A patch of protein surface that mixes aromatic rings with charged and polar groups poses a double problem: a binder must cover the greasy parts while compensating any polar group it deprives of water. Here that patch is a mostly helical face of the Activator of Hsp90 ATPase homologue 1/2-like C-terminal domain-containing protein from Hyphomicrobiales, and the binder is a 68-residue minibinder. Every structure and every effect on binding described here comes from computation, not from experiment.

Target sequence: MSKPDYVYVTYIEATAEKLWHALTSGDFTERYWFGYRATSDWKVGSPFRLVKDGRSAVEGEVLTVEPPNRLAYSWDVVKDGAAREQTSRVTFDIEPRGRVVKLTVTHDNLGPKTLRDISGGWPMVIASLKSFLETGRELPADLPASGAREASHA

Starting binder: RRPFMTERELRSYIRREIRKYGVSRDDRDFYLQFFMRAYEKHDDEEAFRRLVRKFLEKYAEYARARRR

In silico complex, binder last:
Amino acid sequence: MSKPDYVYVTYIEATAEKLWHALTSGDFTERYWFGYRATSDWKVGSPFRLVKDGRSAVEGEVLTVEPPNRLAYSWDVVKDGAAREQTSRVTFDIEPRGRVVKLTVTHDNLGPKTLRDISGGWPMVIASLKSFLETGRELPADLPASGAREASHA
Amino acid sequence: RRPFMTERELRSYIRREIRKYGVSRDDRDFYLQFFMRAYEKHDDEEAFRRLVRKFLEKYAEYARARRR
């Protein structure tokens, strides 16, 4: 069993249920994920899509649904004309710790381009998620040119 | 045609729905603020009420999945 290629750990003052809801509702992700809606039926085997302005940036398949503690789906970046990389996998682990939850994001089986993109992206998205859950306000949208590239994904 | 709710009416409506769906005391302010901001973007009261119901039904579903 290989080690994950990327691991990000943070602590959020939130209930596990609120965090789960924020990960699985496109109306929530649209706020903290800089306009991207996470779209799925959230059943194992169902399609997953990350959509902005009617276009998928990421597509995949739901792999694990164990509310409120574990969510996983595959991750295939949708790009025009660019060489495609192998499908990767994202896992969210949610561990209640009193008044906070520990959130661990694991992203493995990454190709080098996707690793570069998500290494900049996950910290921004998760910081925005934390701000959103703790204060009701997500981080401001990034600058148009740089921020869009970096809204965590393609 | 329906008139838009006043701020006082909106808060009262949202709080009632939050309690109806059993949102924990620690989460109530978060959902209240979320829906208050969402209301600003809706020009159709029924669409807003559907948003509120849809969201709170999902919360209740997740809460039931954890019940002992």

The binder meets the target with its second and third helices. On helix 2, Asp27 reaches the target's Thr15 and Lys18, while Phe30, Tyr31 and Phe34 gather around the target's Phe28. On helix 3, Phe55 and Tyr62 flank the target's His21, and Arg66 pairs with its Glu17. Each variant is made from, and compared with, the best design so far, called the template.

For Ala65Ile, the predicted call is no difference. Ala65, on helix 3, only grazes the target's Pro67, whereas isoleucine rests against it, and the binder's Arg37 also gains contact with the target's Arg31. Added contact need not mean a better interface, and alanine stays.

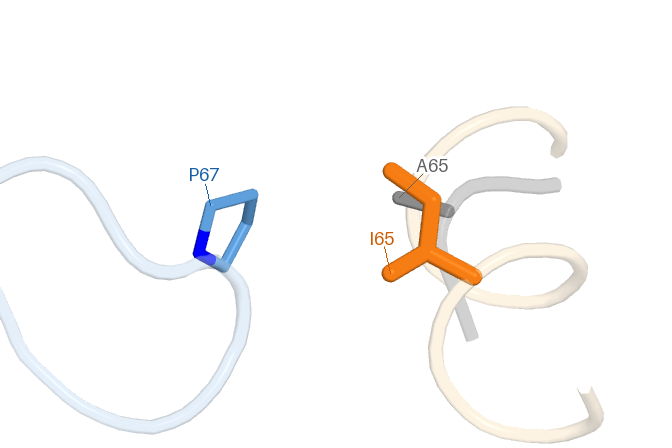
Ala65Ile beside the target's Pro67, with the old side chain in gray, the new one in orange and the target in blue. Here and below, any dashes link polar atoms that lie close in one sampled model; only those that persist from model to model count as bonds in the text.

Carrying Tyr31Phe, the binder forms a far weaker predicted interaction than the template does. Tyr31, on helix 2, lies against the target's Lys18, His21 and Phe28 and hydrogen-bonds to His21. Phenylalanine lacks only the hydroxyl, yet the variant cannot be placed reliably on the target, which suggests that the hydrogen bond helps to seat the binder.

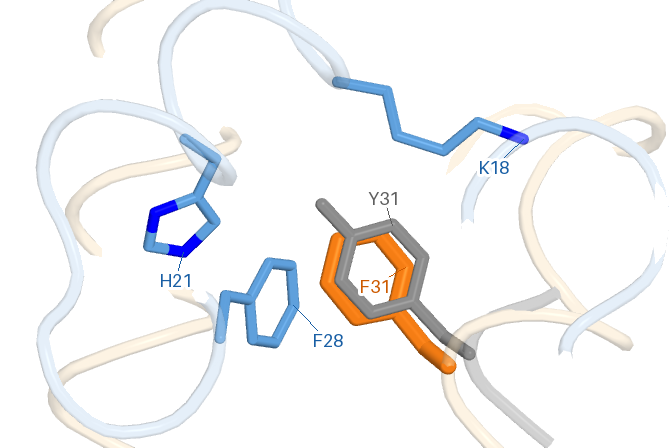
Tyr31Phe with the target's Lys18, His21 and Phe28.

It seems that Lys58Gln is inconsequential for predicted binding. Lys58, on helix 3, just brushes the target's His21, while glutamine lies against that ring and hydrogen-bonds to it. The new bond may only repay the cost of taking polar groups out of water. Lysine is kept.

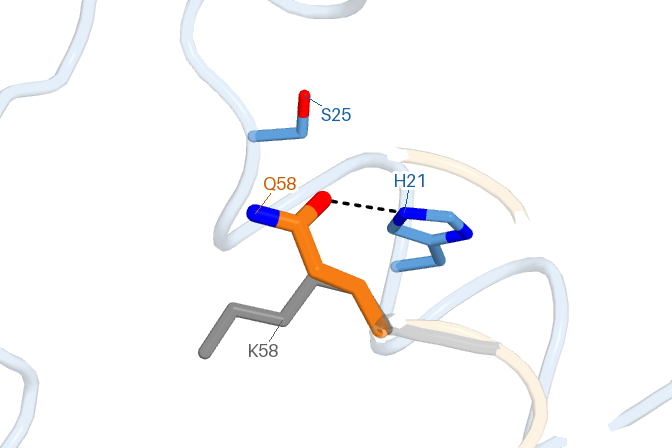
Lys58Gln with the target's His21 and Ser25.

Following Phe30Tyr, the binder is expected to bind much less tightly. Phe30, on helix 2, nestles among the target's Lys18, Phe28, Phe132 and Leu133. The variant has no dependable bound structure, but a likely explanation is that this largely nonpolar hollow offers an added hydroxyl neither room nor a partner.

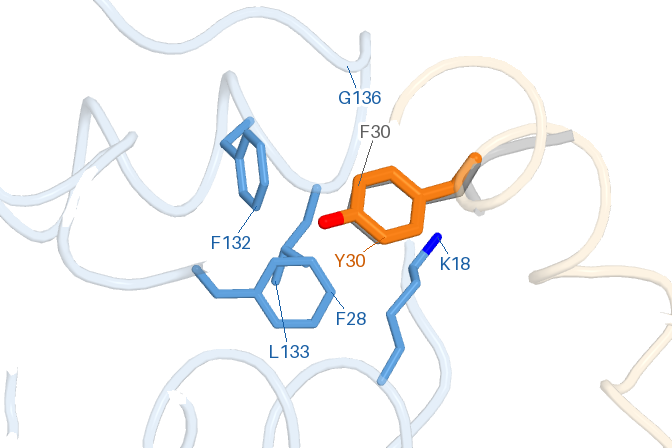
Phe30Tyr, overlaid on the template's pose, with the target's Lys18, Phe28, Phe132 and Leu133.

Predicted binding with Asp27Thr worsens sharply. The binder's Asp27 hydrogen-bonds to the target's Thr15 and forms a salt bridge with its Lys18; with threonine, the binding mode becomes uncertain. Threonine is neutral and branches next to the backbone, so it probably cannot reproduce what the carboxylate does.

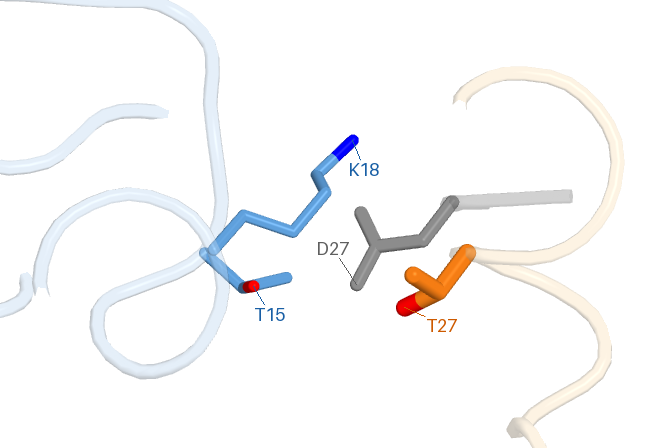
Asp27Thr with the target's Thr15 and Lys18.

For Lys58Gly, the predicted call is far worse. The lysine's glancing contact with the target's His21 does not explain so large a loss, and the variant yields no trustworthy complex. Glycine makes a backbone more flexible, so the cost may lie in destabilizing helix 3.

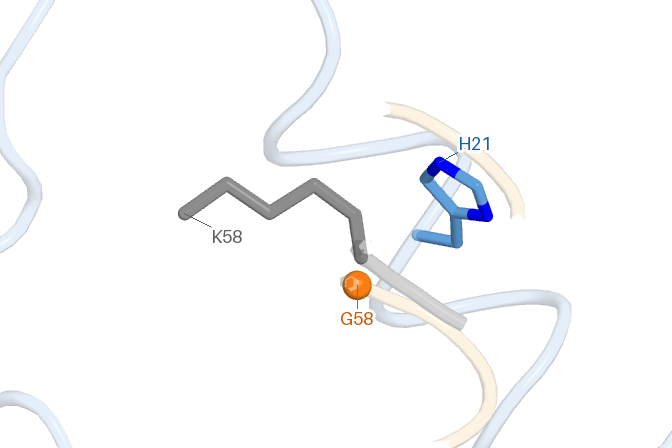
Lys58Gly with the target's His21.

Carrying Tyr62His, the binder interacts more weakly than the template in the prediction. Tyr62, on helix 3, leans on the target's Trp20 and His21 and hydrogen-bonds to its Thr24. Where histidine would sit is unclear, but its smaller, more polar ring may cover those aromatic side chains less well.

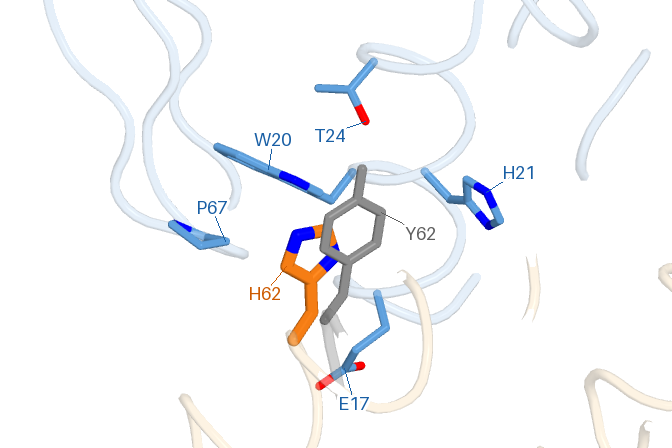
Tyr62His with the target's Glu17, Trp20, His21 and Thr24.

It seems that Tyr31Leu, placed in the template, is strongly unfavorable to modelled binding. Leucine is hydrophobic and suits a helix, but it has neither a hydroxyl for the target's His21 nor a flat ring to lay against its Lys18 and Phe28. No convincing complex emerges, so hydrophobicity alone appears insufficient here.

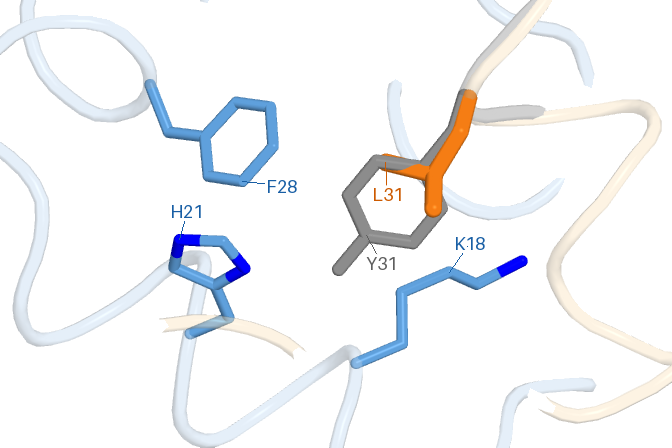
Tyr31Leu, overlaid on the template's pose, with the target's Lys18, His21 and Phe28.

Following Tyr59Arg, the binder is predicted to bind less tightly. Tyr59, on helix 3, only skims the target's Glu17 and His21, and arginine's contacts cannot be assigned, so the interface offers little explanation. Perhaps the tyrosine supports the binder's own fold. A nearby acid is evidently no guarantee that a positive charge will help.

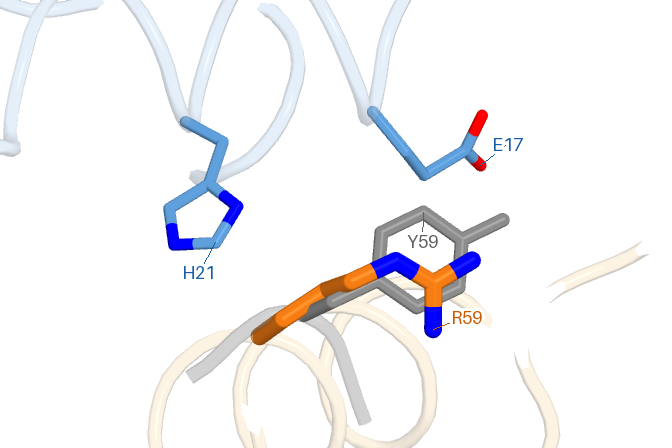
Tyr59Arg with the target's Glu17 and His21.

Computed binding with Tyr31Asp worsens greatly. Aspartate can accept hydrogen bonds, but it is probably too short to reach the target's His21 as tyrosine does, and it would bring a charge toward the target's Phe28. The variant finds no well-defined position, and the starting design remains the template.

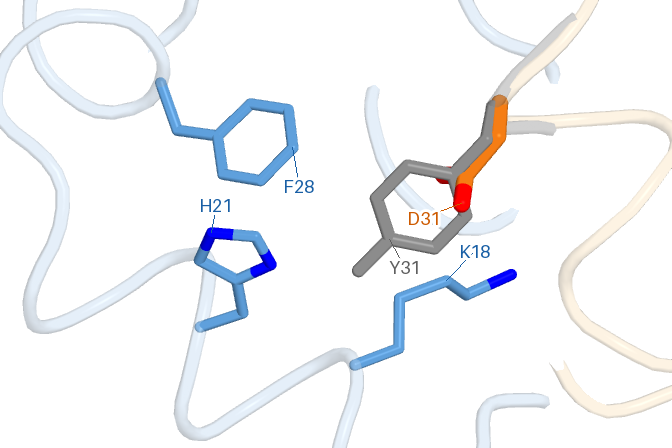
Tyr31Asp, overlaid on the template's pose, with the target's Lys18, His21 and Phe28.

For Tyr62Ile, the predicted call is far better. Isoleucine gives up the hydrogen bond to the target's Thr24, keeps contact with Trp20 and His21, and adds contact with Glu17. Taken with the histidine variant, this suggests that a snug nonpolar shape matters more here than a ring or a polar group. This variant becomes the template.

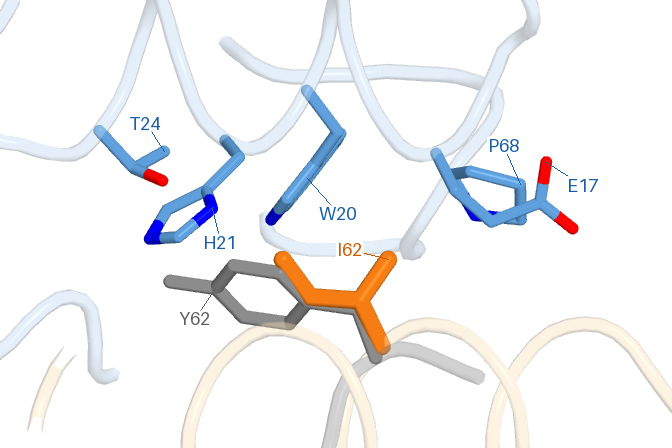
Tyr62Ile with the target's Glu17, Trp20, His21 and Thr24.

Carrying Asp27Leu, the binder forms a much weaker modelled interaction than the new template. In that template, the binder's Asp27 still hydrogen-bonds to the target's Thr15 and touches its Lys18, though without the salt bridge. Leucine has a similar outline but no polar atoms in its side chain, and the complex becomes ill defined. The carboxylate is the probable missing ingredient.

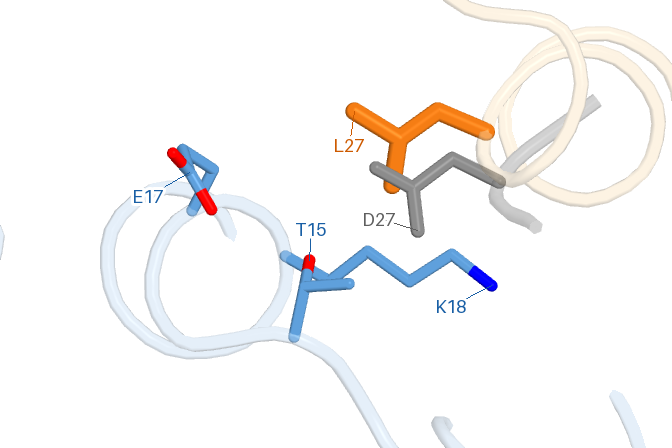
Asp27Leu with the target's Thr15, Glu17 and Lys18.

It seems that Ile62Ala is unfavorable to predicted binding. Alanine still touches the target's Glu17 and Trp20 but no longer reaches His21, and the binder's Arg66 stops lying against Glu17. Hydrogen bonds appear between the binder's Phe55 backbone and the target's His21, and between the binder's Lys58 and the target's Thr24 backbone. They apparently cannot replace the lost nonpolar bulk, and isoleucine stays.

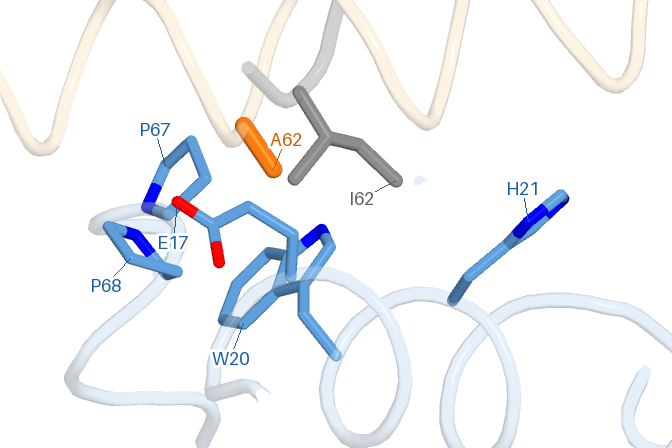
Ile62Ala with the target's Glu17, Trp20 and His21.

Following Phe55Ile, the binder is expected to bind far more tightly. In the template, Phe55 on helix 3 spreads across the target's His21, Ser25, Asp27 and Phe28; isoleucine keeps only Asp27 and Phe28. Elsewhere, the binder's Leu51 now meets the target's Asp27, and the binder's Gln33 meets the target's Gly136.

The smaller side chain may let both helices settle more comfortably. That would have to outweigh some apparent costs, since the binder's Ala65 leaves the target's Pro67 and the binder's Arg37 approaches the target's similarly charged Arg137. This variant, with isoleucine at both 55 and 62, becomes the template.

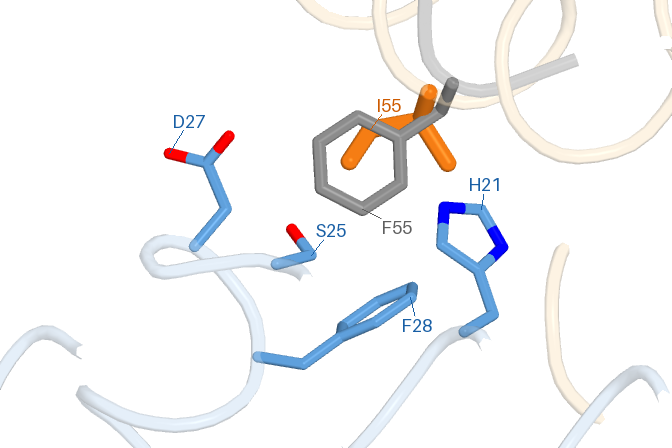
Phe55Ile with the target's His21, Ser25, Asp27 and Phe28.

Predicted binding with Pro3Arg holds. Position 3 lies in a loop near the binder's N-terminus, where neither residue makes lasting contact with the target, which probably explains the indifference. Proline is retained.

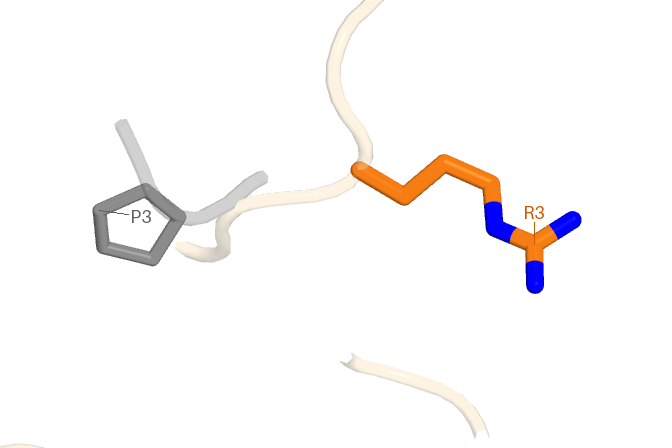
Pro3Arg, with the template overlaid on the variant's pose and no target residue near enough to draw.

For Arg66Lys, the predicted call is no difference. Arg66, on helix 3, lies along the target's Glu17 and forms a salt bridge with it, whereas lysine makes no persistent contact. The bridge seems to contribute little, as is common where water competes for both charges. The template keeps arginine.

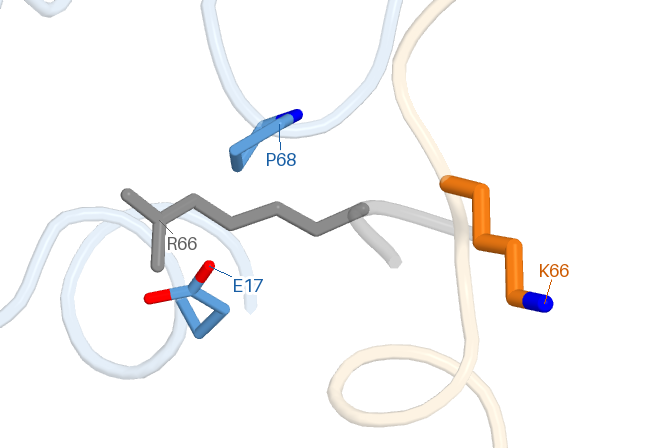
Arg66Lys with the target's Glu17 and Pro68.

Carrying Lys58Arg, the binder forms a predicted interaction that about matches the template's. By now Lys58 rests on the target's His21 and hydrogen-bonds to both the side chain and the backbone of its Thr24. Arginine preserves all but the backbone bond. Long, polar, helix-friendly residues appear largely interchangeable here, and lysine stays.

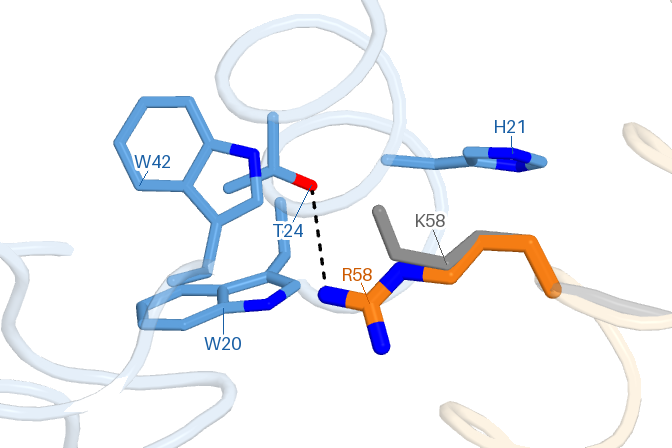
Lys58Arg with the target's Trp20, His21, Thr24 and Trp42.

It seems that Phe34Met is highly unfavorable to computed binding. Phe34, on helix 2, spans the target's Asp27, Phe28, Arg31 and Phe132, while methionine reaches only Phe28 and Phe132. The binder's Gln33 also stops resting on the target's Gly136, and the binder's Arg37 loses its hydrogen bond to the Gly136 backbone and its salt bridge with the target's Glu138. The broad, rigid ring may position this stretch of helix in a way that a flexible chain cannot, and phenylalanine is kept.

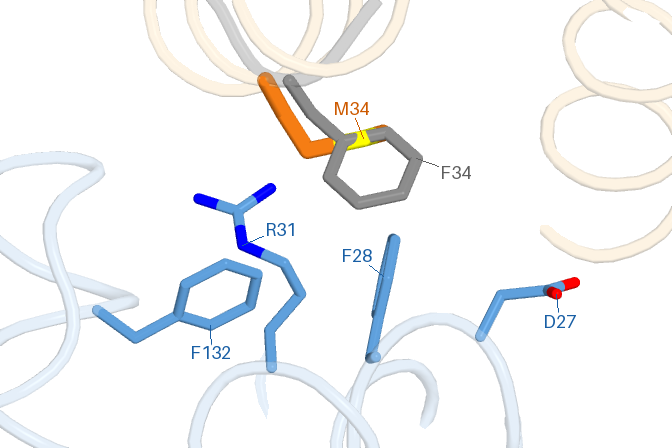
Phe34Met with the target's Asp27, Phe28, Arg31 and Phe132.

The best design overall carries Tyr62Ile and Phe55Ile. Its interface is modelled with confidence, and it is predicted to bind far better than the starting design.

Final binder: RRPFMTERELRSYIRREIRKYGVSRDDRDFYLQFFMRAYEKHDDEEAFRRLVRKILEKYAEIARARRR

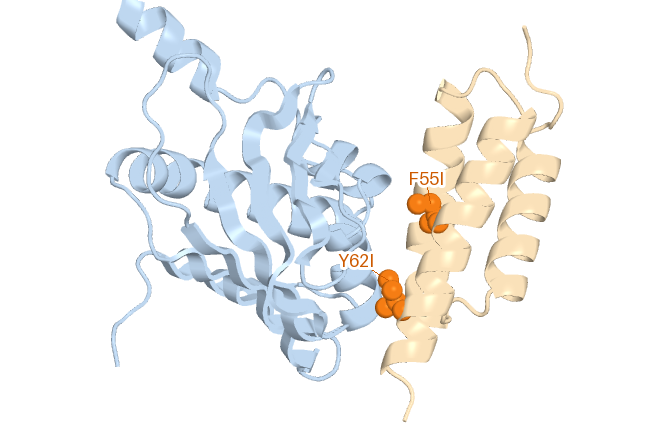
The final complex, with the target in pale blue, the binder in pale orange and the side chains introduced by Phe55Ile and Tyr62Ile as orange spheres.

On helix 2, the predictions favor precise chemistry. They favor the binder's Asp27 as a carboxylate facing the target's Thr15 and Lys18, Phe30 as a plain ring against the target's Phe28, Phe132 and Leu133, Tyr31 as a ring with a hydroxyl for the target's His21, and Phe34 as a broad ring reaching from the target's Asp27 to Phe132. Every mutation tried at these positions, even a conservative one, carries a large predicted cost.

On helix 3, they favor compact, branched hydrocarbon: isoleucine at 55 against the target's Asp27 and Phe28, and at 62 against its Glu17, Trp20 and His21. Binder position 58 accepts lysine, glutamine or arginine, and positions 3, 65 and 66 tolerate the changes tried. The predictions argue against glycine at 58, arginine at 59, phenylalanine at 55, and either a polar ring or a side chain as small as alanine at 62.